# Side-chain substitutions in a nanobody designed against MJ1205

The target is the UPF0058 protein MJ1205 from Methanococcales: MHKDELIQLHQLLIYLRKYIEKKYNCDNNEFKEYDELNIYPHHIHRTKAEHIYTIFLLSSIIAKILSDNGKIPRSVSNLLRVSGEKIKKEIQRKRCKIKNTNT

The starting nanobody, numbered sequentially along its chain: QVQLVESGGGLVQSGDSLRLSCTASGRTSSLSDMGWYRQAPGKRRELVADISRGGIPNYADSVKGRFTISRDNTKDTVYLQMNSLKPEDTAVYYCNANGLKLFEMYWGKGTQVTVSS

Predicted complex (target, then binder):
Amino acid sequence: MHKDELIQLHQLLIYLRKYIEKKYNCDNNEFKEYDELNIYPHHIHRTKAEHIYTIFLLSSIIAKILSDNGKIPRSVSNLLRVSGEKIKKEIQRKRCKIKNTNT
Amino acid sequence: QVQLVESGGGLVQSGDSLRLSCTASGRTSSLSDMGWYRQAPGKRRELVADISRGGIPNYADSVKGRFTISRDNTKDTVYLQMNSLKPEDTAVYYCNANGLKLFEMYWGKGTQVTVSS
Repeated sequence: MHKDELIQLHQLLIYLRKYIEKKYNCDNNEFKEYDELNIYPHHIHRTKAEHIYTIFLLSSIIAKILSDNGKIPRSVSNLLRVSGEKIKKEIQRKRCKIKNTNT
Repeated sequence: QVQLVESGGGLVQSGDSLRLSCTASGRTSSLSDMGWYRQAPGKRRELVADISRGGIPNYADSVKGRFTISRDNTKDTVYLQMNSLKPEDTAVYYCNANGLKLFEMYWGKGTQVTVSS
């Protein structure tokens, strides 16, 4: 998948987040983990892997809200989070290697 | 294909305990998570607790420390021990089980729990 297509998908999830927040009266704590990344669709200089991770994380949070309201199985949210955590570990491993070679 | 039957609801006083049971029948080998949702009049159905096939529980914040979910896979039965009940716990409690296929969900008919002050 091309990076510009990932950014478009990331933007769609932001619109879905807004709809979900309104429909279920969510507070800001539900999306705190996502917001703390400070990786949004307009951050075009962020890596493809970083956008993929944020897409999985944001999707997992939305799915968790739906599952808490009995709309979808909790396994949907869990699968998305597991996929995201795999990407996160690869990003962190690469950053850790760079840091260690500089010290 | 999977049927869920709840039992153990009733009318109790604030501070009392109840134990709910839910037994699955049919193609139960295809089930993953089982758990409980509740719905009070005029409110949305909300998760109370669920438990994985491996026994990993998950609780709503409103019931942590008061409710305990457990599962007996040999009987295809999930239990909800509800301690220190409050009037705000009054609801119809629905058993839920999820299948291995994506979006596969099963529901019981529900059991009424009423907690008087």

Every structure and binding outcome here is a computed prediction, and nothing has been measured.

1. The first variant is p.Asn58Asp, in the nanobody's CDR2, where Asn58 rests against the target's Arg74. It ranks worse than the starting design, which remains the parent sequence, the best so far and the base for the next variant. No reliable pose emerges. An acid beside an arginine looks attractive, but the binder's Asp50 already forms a salt bridge with Arg74, and a second negative charge nearby may be unwelcome.

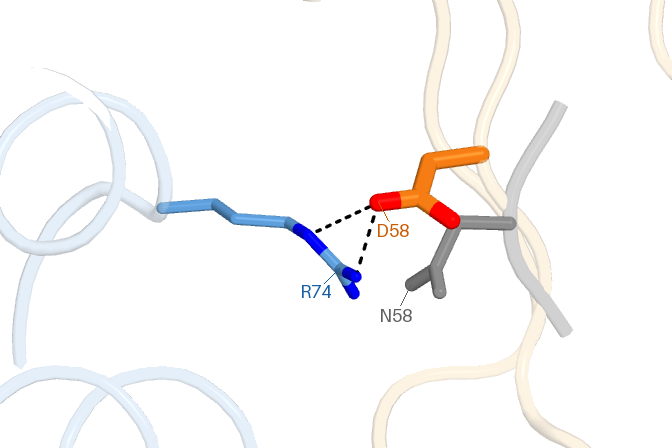
The p.Asn58Asp substitution beside target Arg74, with the old side chain gray, the new one orange and target residues blue. The close-ups each come from a single predicted structure, whose polar contacts are dashed; only those that persist from model to model count as bonds in the text.

2. In CDR1, p.Asp33Asn removes the charge from a residue that only grazes target Arg74. The variant outperforms its parent in silico and becomes the new parent sequence. Asn33 is just as peripheral. Elsewhere, the binder's Arg44 gains a hydrogen bond to the backbone of target Tyr24, while Asp50 stops packing against Arg74 but keeps its salt bridge. These shifts do not clearly explain the gain.

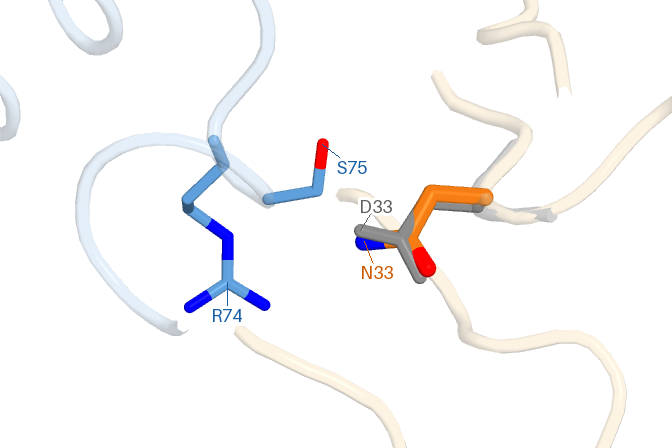
The p.Asp33Asn substitution with target Arg74 and Ser75.

3. Next, p.Lys101Asn changes a CDR3 residue with no consistent target contact. The ranking is essentially unchanged, so Lys101 stays. Asn101 also keeps clear of the target, which probably explains the indifference. The binder's Arg44 trades hydrogen bonds with target Asn69 and the Tyr24 backbone for one with the Lys23 backbone, and Asp50 settles against Arg74 again, to no net effect.

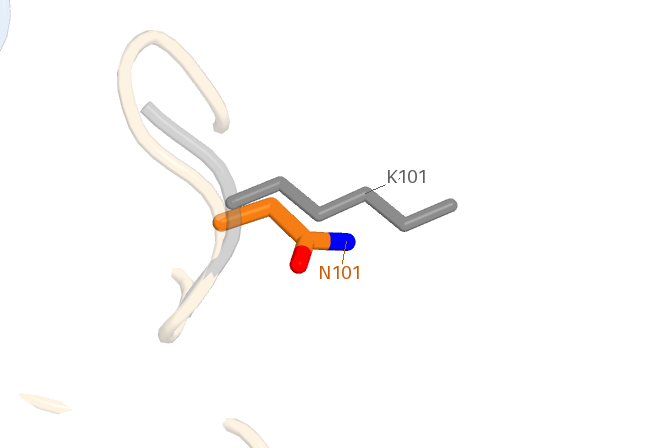
The p.Lys101Asn substitution, with no target residue near enough to draw.

4. With p.Asn58Leu, a hydrocarbon side chain replaces the CDR2 amide that now only brushes target Arg74. This variant ranks far worse, and the parent sequence stands. The nanobody can no longer be placed with confidence. Leucine cannot hydrogen bond through its side chain, so it may be a poor neighbour for the charged pair of binder Asp50 and target Arg74.

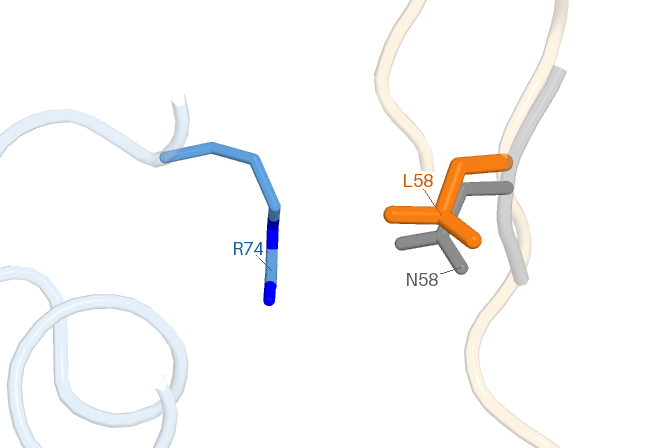
The p.Asn58Leu substitution beside target Arg74.

5. The CDR3 substitution p.Met105Ile alters a side chain that lies across target Ile72 and Pro73. It underperforms badly in silico and is dropped. There is no dependable pose to inspect. Both residues are hydrophobic, so shape is the likely issue: methionine is long and flexible, whereas isoleucine branches next to the backbone and has less reach.

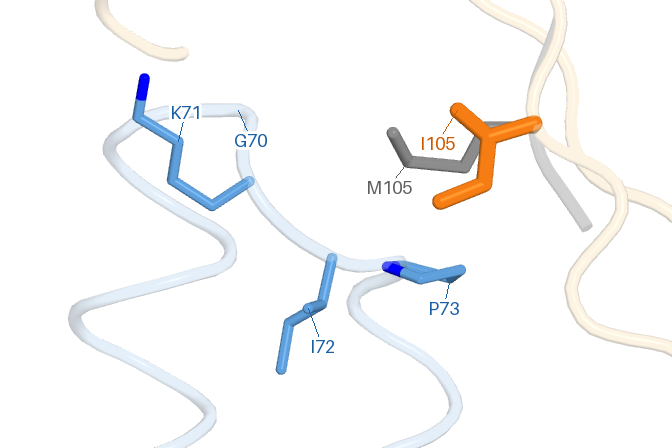
The p.Met105Ile variant overlaid on the parent's pose, with target Gly70, Lys71, Ile72 and Pro73.

6. One position earlier in CDR3, p.Glu104Trp replaces a glutamate that makes only glancing contact with target Pro73. The result ranks far worse, so Glu104 is retained. The binding mode becomes uncertain, which the loss of so slight a contact does not explain. A large aromatic ring might disturb the loop that presents the binder's Phe103 and Met105.

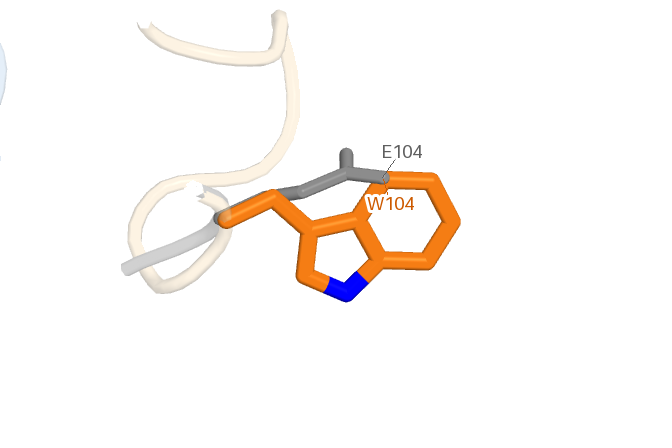
The p.Glu104Trp substitution, with no target residue within drawing range.

7. Leu102 in CDR3 nestles against Val76 and Leu79 on a target helix, and p.Leu102Ser makes it small and polar. The variant underperforms by a wide margin in silico and is set aside. It yields no convincing complex. Serine probably cannot cover these two hydrophobic side chains, and burying such surface away from water is a common source of binding energy.

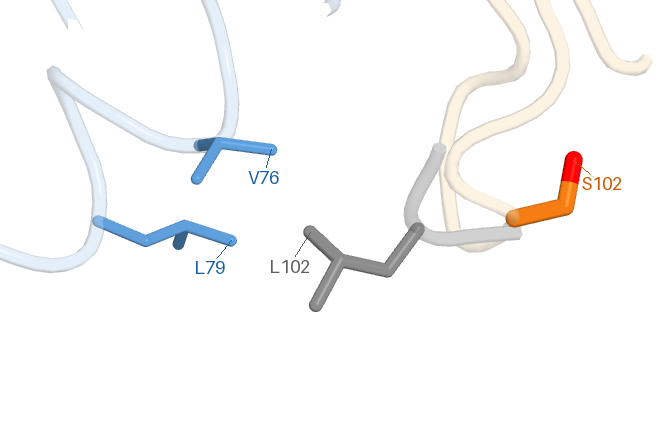
The p.Leu102Ser substitution with target Val76 and Leu79.

8. Three substitutions arrive together in p.Ser32Gly + p.Asp50Leu + p.Asn58Leu. In CDR1, Ser32 has no steady target contact, while in CDR2, Asp50 makes the salt bridge to target Arg74 and Asn58 skims the same residue. The combination ranks better, and all three enter the parent sequence. Both leucines now press against Arg74, and Gly32 stays off the target. Arginine has a hydrocarbon stem and a flat head that nonpolar groups can cover, which may compensate for the lost salt bridge. No single substitution can take the credit, but Leu58 fared poorly alone in variant 4, so its effect depends on the accompanying changes.

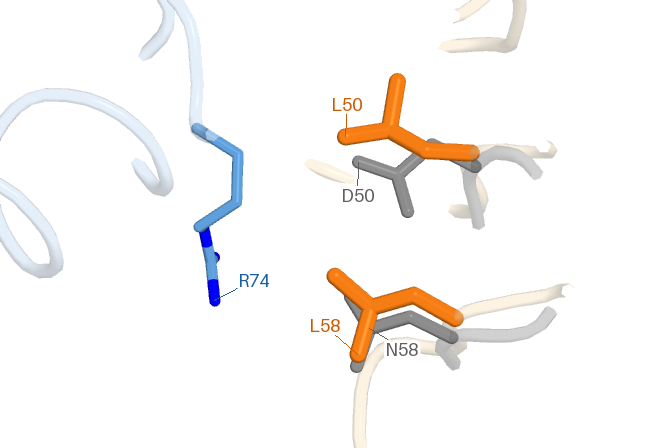
The p.Asp50Leu and p.Asn58Leu substitutions around target Arg74.

9. In CDR3, p.Asn98Trp enlarges a residue that sits against target Pro73. This ranks far worse than the parent sequence, and Asn98 stays. The prediction offers no trustworthy pose. Aromatic rings often stack well on proline, but there may be too little room for tryptophan this close to the target's backbone.

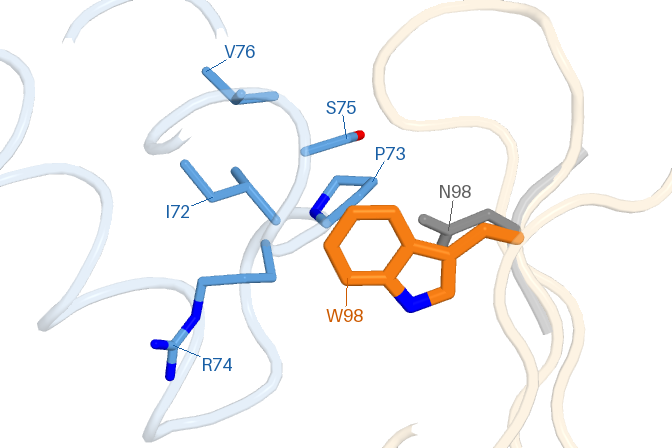
The p.Asn98Trp variant overlaid on the parent's pose, with target Ile72, Pro73, Arg74, Ser75 and Val76.

10. The substitution p.Leu50Arg puts a positive charge where the CDR2 leucine leans on target Arg74. In silico it underperforms heavily, leaving the parent sequence in place. No well-defined complex is predicted. Repulsion between the two arginines is a plausible cause, since this position has accommodated both an acid and a neutral side chain.

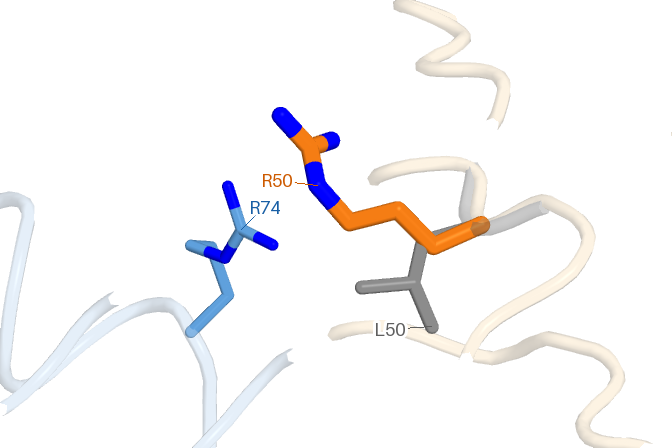
The p.Leu50Arg variant overlaid on the parent's pose, beside target Arg74.

11. With p.Asn98Glu, the CDR3 amide touching target Pro73 becomes a longer, acidic side chain. The variant outperforms the parent sequence in silico and replaces it. Glu98 keeps the Pro73 contact and adds hydrogen bonds to the backbone of target Arg74 and Ser75, plus the Ser75 side chain. These residues begin a helix, where backbone NH groups lack their usual partners and a negative charge is often welcome. Glutamate's extra length probably lets it reach and cap that helix end.

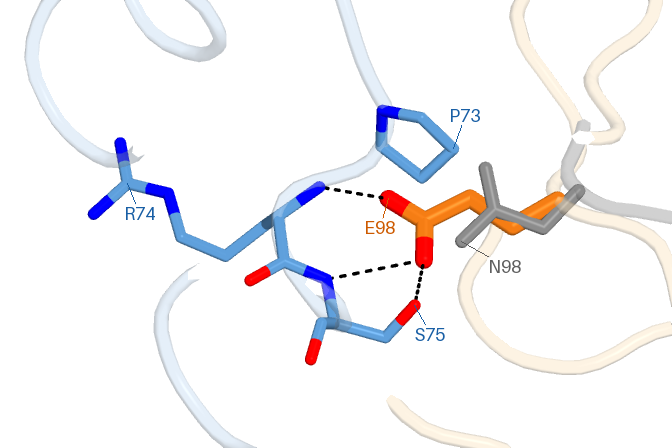
The p.Asn98Glu substitution with target Pro73, Arg74 and Ser75.

12. The variant p.Leu50Lys + p.Glu98Pro + p.Leu102Trp changes the binder's cover for target Arg74, its hydrogen bonds at Arg74 and Ser75, and its contact with Val76 and Leu79. It ranks far worse, and none of the three is kept. The pose is unresolved and the blame cannot be divided. Lysine may repel Arg74, proline lacks the carboxylate and constrains the loop, and tryptophan may overfill the leucine's space.

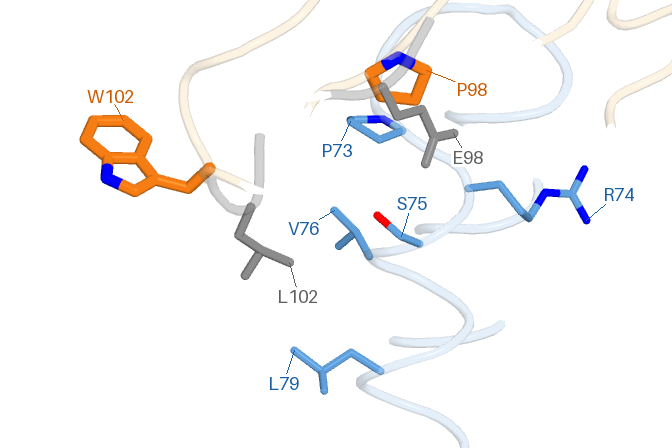
The p.Leu102Trp and p.Glu98Pro substitutions overlaid on the parent's pose, with target Pro73, Arg74, Ser75, Val76 and Leu79.

13. In p.Leu50Gln + p.Phe103Tyr + p.Met105Asp, three nonpolar residues become more polar. Leu50 meets target Arg74, Phe103 meets Ile72 and Val76, and Met105 now spans Lys71, Ile72 and Pro73. The trio underperforms sharply in silico and is discarded. No credible pose remains. Burying polar groups against a largely hydrophobic surface is probably costly, especially a charged aspartate, though none of these substitutions is tested alone.

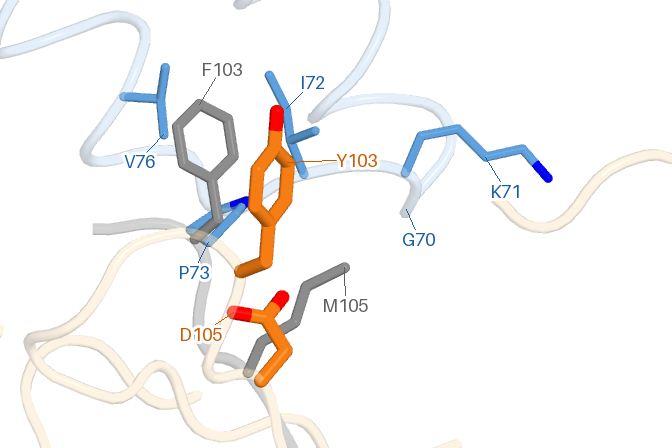
The p.Phe103Tyr and p.Met105Asp substitutions overlaid on the parent's pose, with target Gly70, Lys71, Ile72, Pro73 and Val76.

14. The substitution p.Glu98Ala trims to a methyl group the CDR3 side chain that touches target Pro73 and hydrogen bonds with Arg74 and Ser75. Alanine ranks worse, so glutamate stays. The complex is still predicted, but Ala98 only just reaches Pro73 and the hydrogen bonds are gone. This supports the idea that the glutamate's reach and carboxylate account for its advantage.

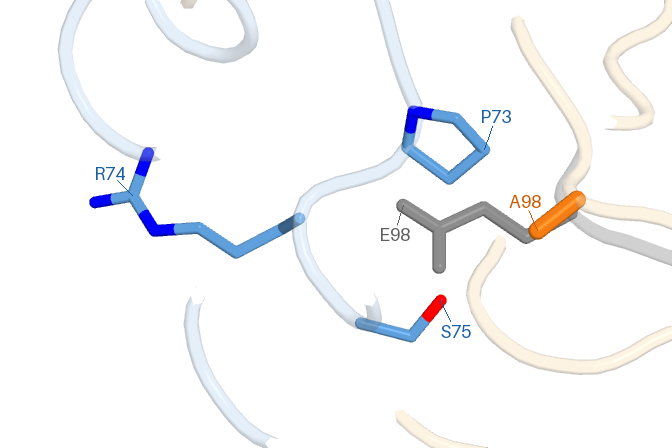
The p.Glu98Ala substitution with target Pro73, Arg74 and Ser75.

15. All of p.Glu98Ile + p.Leu102Ala + p.Met105Leu falls within CDR3. The old residues contact the target at Pro73 to Ser75, at Val76 and Leu79, and at Lys71 to Pro73, respectively. The variant ranks far worse, and the parent sequence is unchanged. Its placement on the target is uncertain. Lost hydrogen bonds at 98, reduced bulk at 102 and altered shape at 105 could each contribute, so this says little about Leu105 alone.

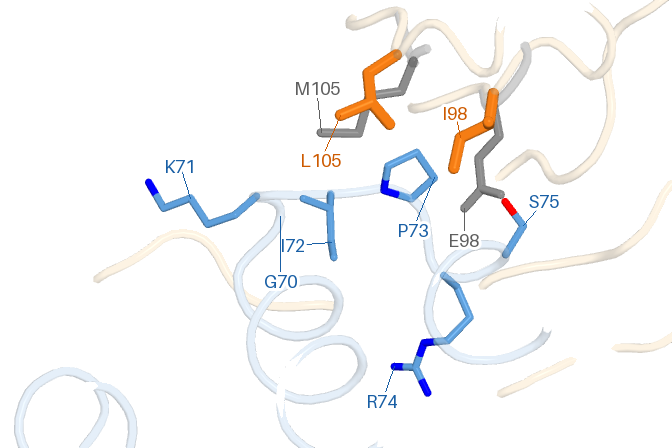
The p.Glu98Ile and p.Met105Leu substitutions overlaid on the parent's pose, with target residues Gly70 through Ser75.

16. Back in CDR2, p.Leu50Phe swaps the leucine against target Arg74 for an aromatic ring. It underperforms in silico and is not carried forward. Phe50 still contacts Arg74, but the binder's Glu98 loses its hydrogen bond to the backbone of target Ser75. Although rings can pair well with arginine, the extra bulk here may nudge the helix end away from its best fit.

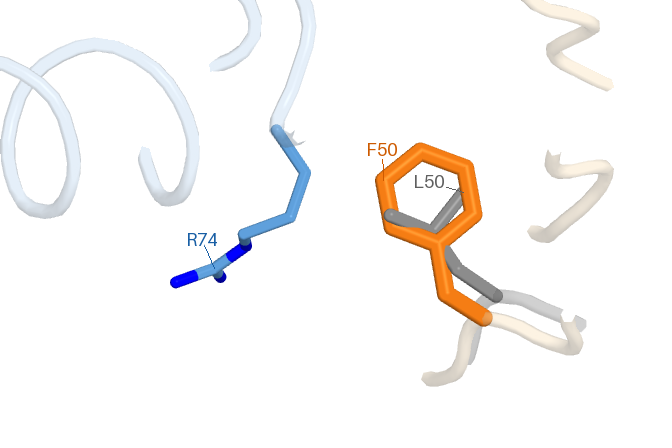
The p.Leu50Phe substitution beside target Arg74.

17. The CDR3 substitution p.Phe103Trp enlarges the ring that lies on target Ile72 and Val76. Variant and parent rank about level, and Phe103 is retained. Trp103 touches the same two residues. The site appears to have room for a larger aromatic group without offering it anything more to grip.

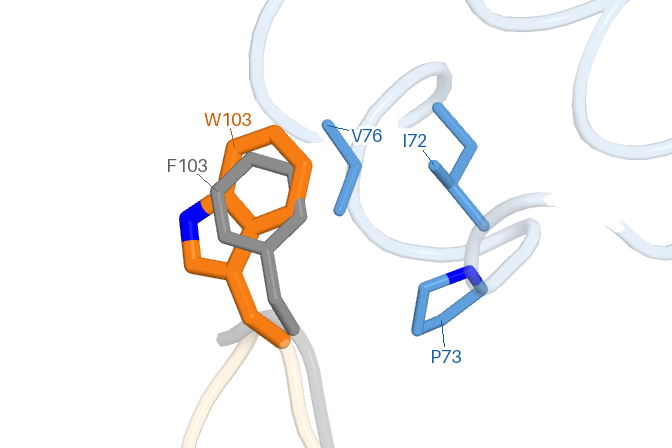
The p.Phe103Trp substitution with target Ile72, Pro73 and Val76.

18. In p.Met105Val, a short, branched residue replaces the CDR3 methionine spanning target Lys71, Ile72 and Pro73. The variant ranks far worse and is rejected. Val105 retains only a faint contact with Pro73 and loses the other two. Together with the isoleucine result, this suggests that the position needs reach and flexibility as well as hydrophobicity.

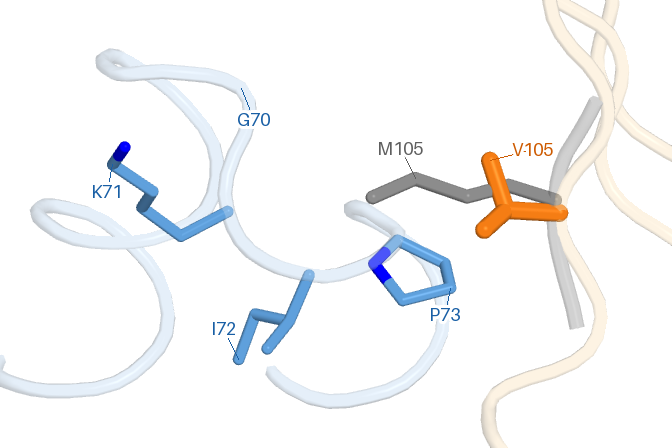
The p.Met105Val substitution with target Gly70, Lys71, Ile72 and Pro73.

The best design overall is variant 11, which carries p.Ser32Gly + p.Asp33Asn + p.Asp50Leu + p.Asn58Leu + p.Asn98Glu. It ranks far better than the starting nanobody and has a confidently predicted interface.

Its sequence is: QVQLVESGGGLVQSGDSLRLSCTASGRTSSLGNMGWYRQAPGKRRELVALISRGGIPLYADSVKGRFTISRDNTKDTVYLQMNSLKPEDTAVYYCNAEGLKLFEMYWGKGTQVTVSS

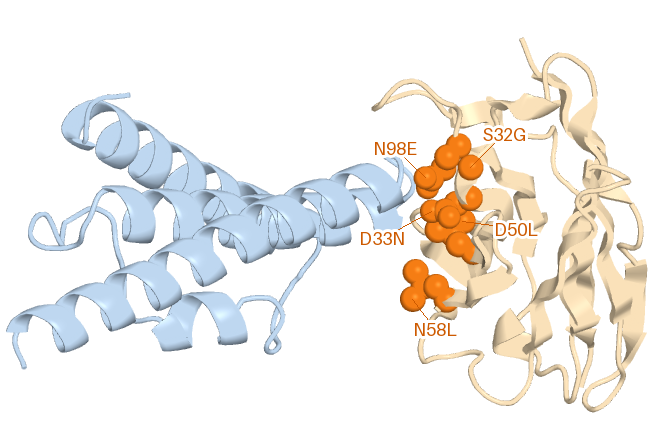
The final complex, with the target pale blue, the binder pale orange and side chains that differ from the start as orange spheres.

Against this target, the predictions favor a binder that covers the loop and helix from Gly70 to Leu79. In CDR3, they favor leucine at 102 for target Val76 and Leu79, phenylalanine or tryptophan at 103 for Ile72 and Val76, and flexible methionine at 105 across Lys71 to Pro73. Glutamate at 98 supplies hydrogen bonds where the helix begins. In CDR2, leucines at 50 and 58 flank target Arg74, a pairing favored in a design that also has Gly32 and Asn33.

The framework completes the modelled interface, although its positions are never varied. Binder Tyr37 and Trp107 meet target Gly70, Tyr37 and Leu47 hydrogen bond to the backbone at Ser67 and Asp68, respectively, and Arg44 engages Lys23 and Tyr24.

The predictions disfavor positive charge or an aromatic ring at binder position 50, aspartate or leucine at 58 while Asp50 remains, tryptophan at 98 or 104, small residues at 98 or 102, and side chains that branch next to the backbone at 105.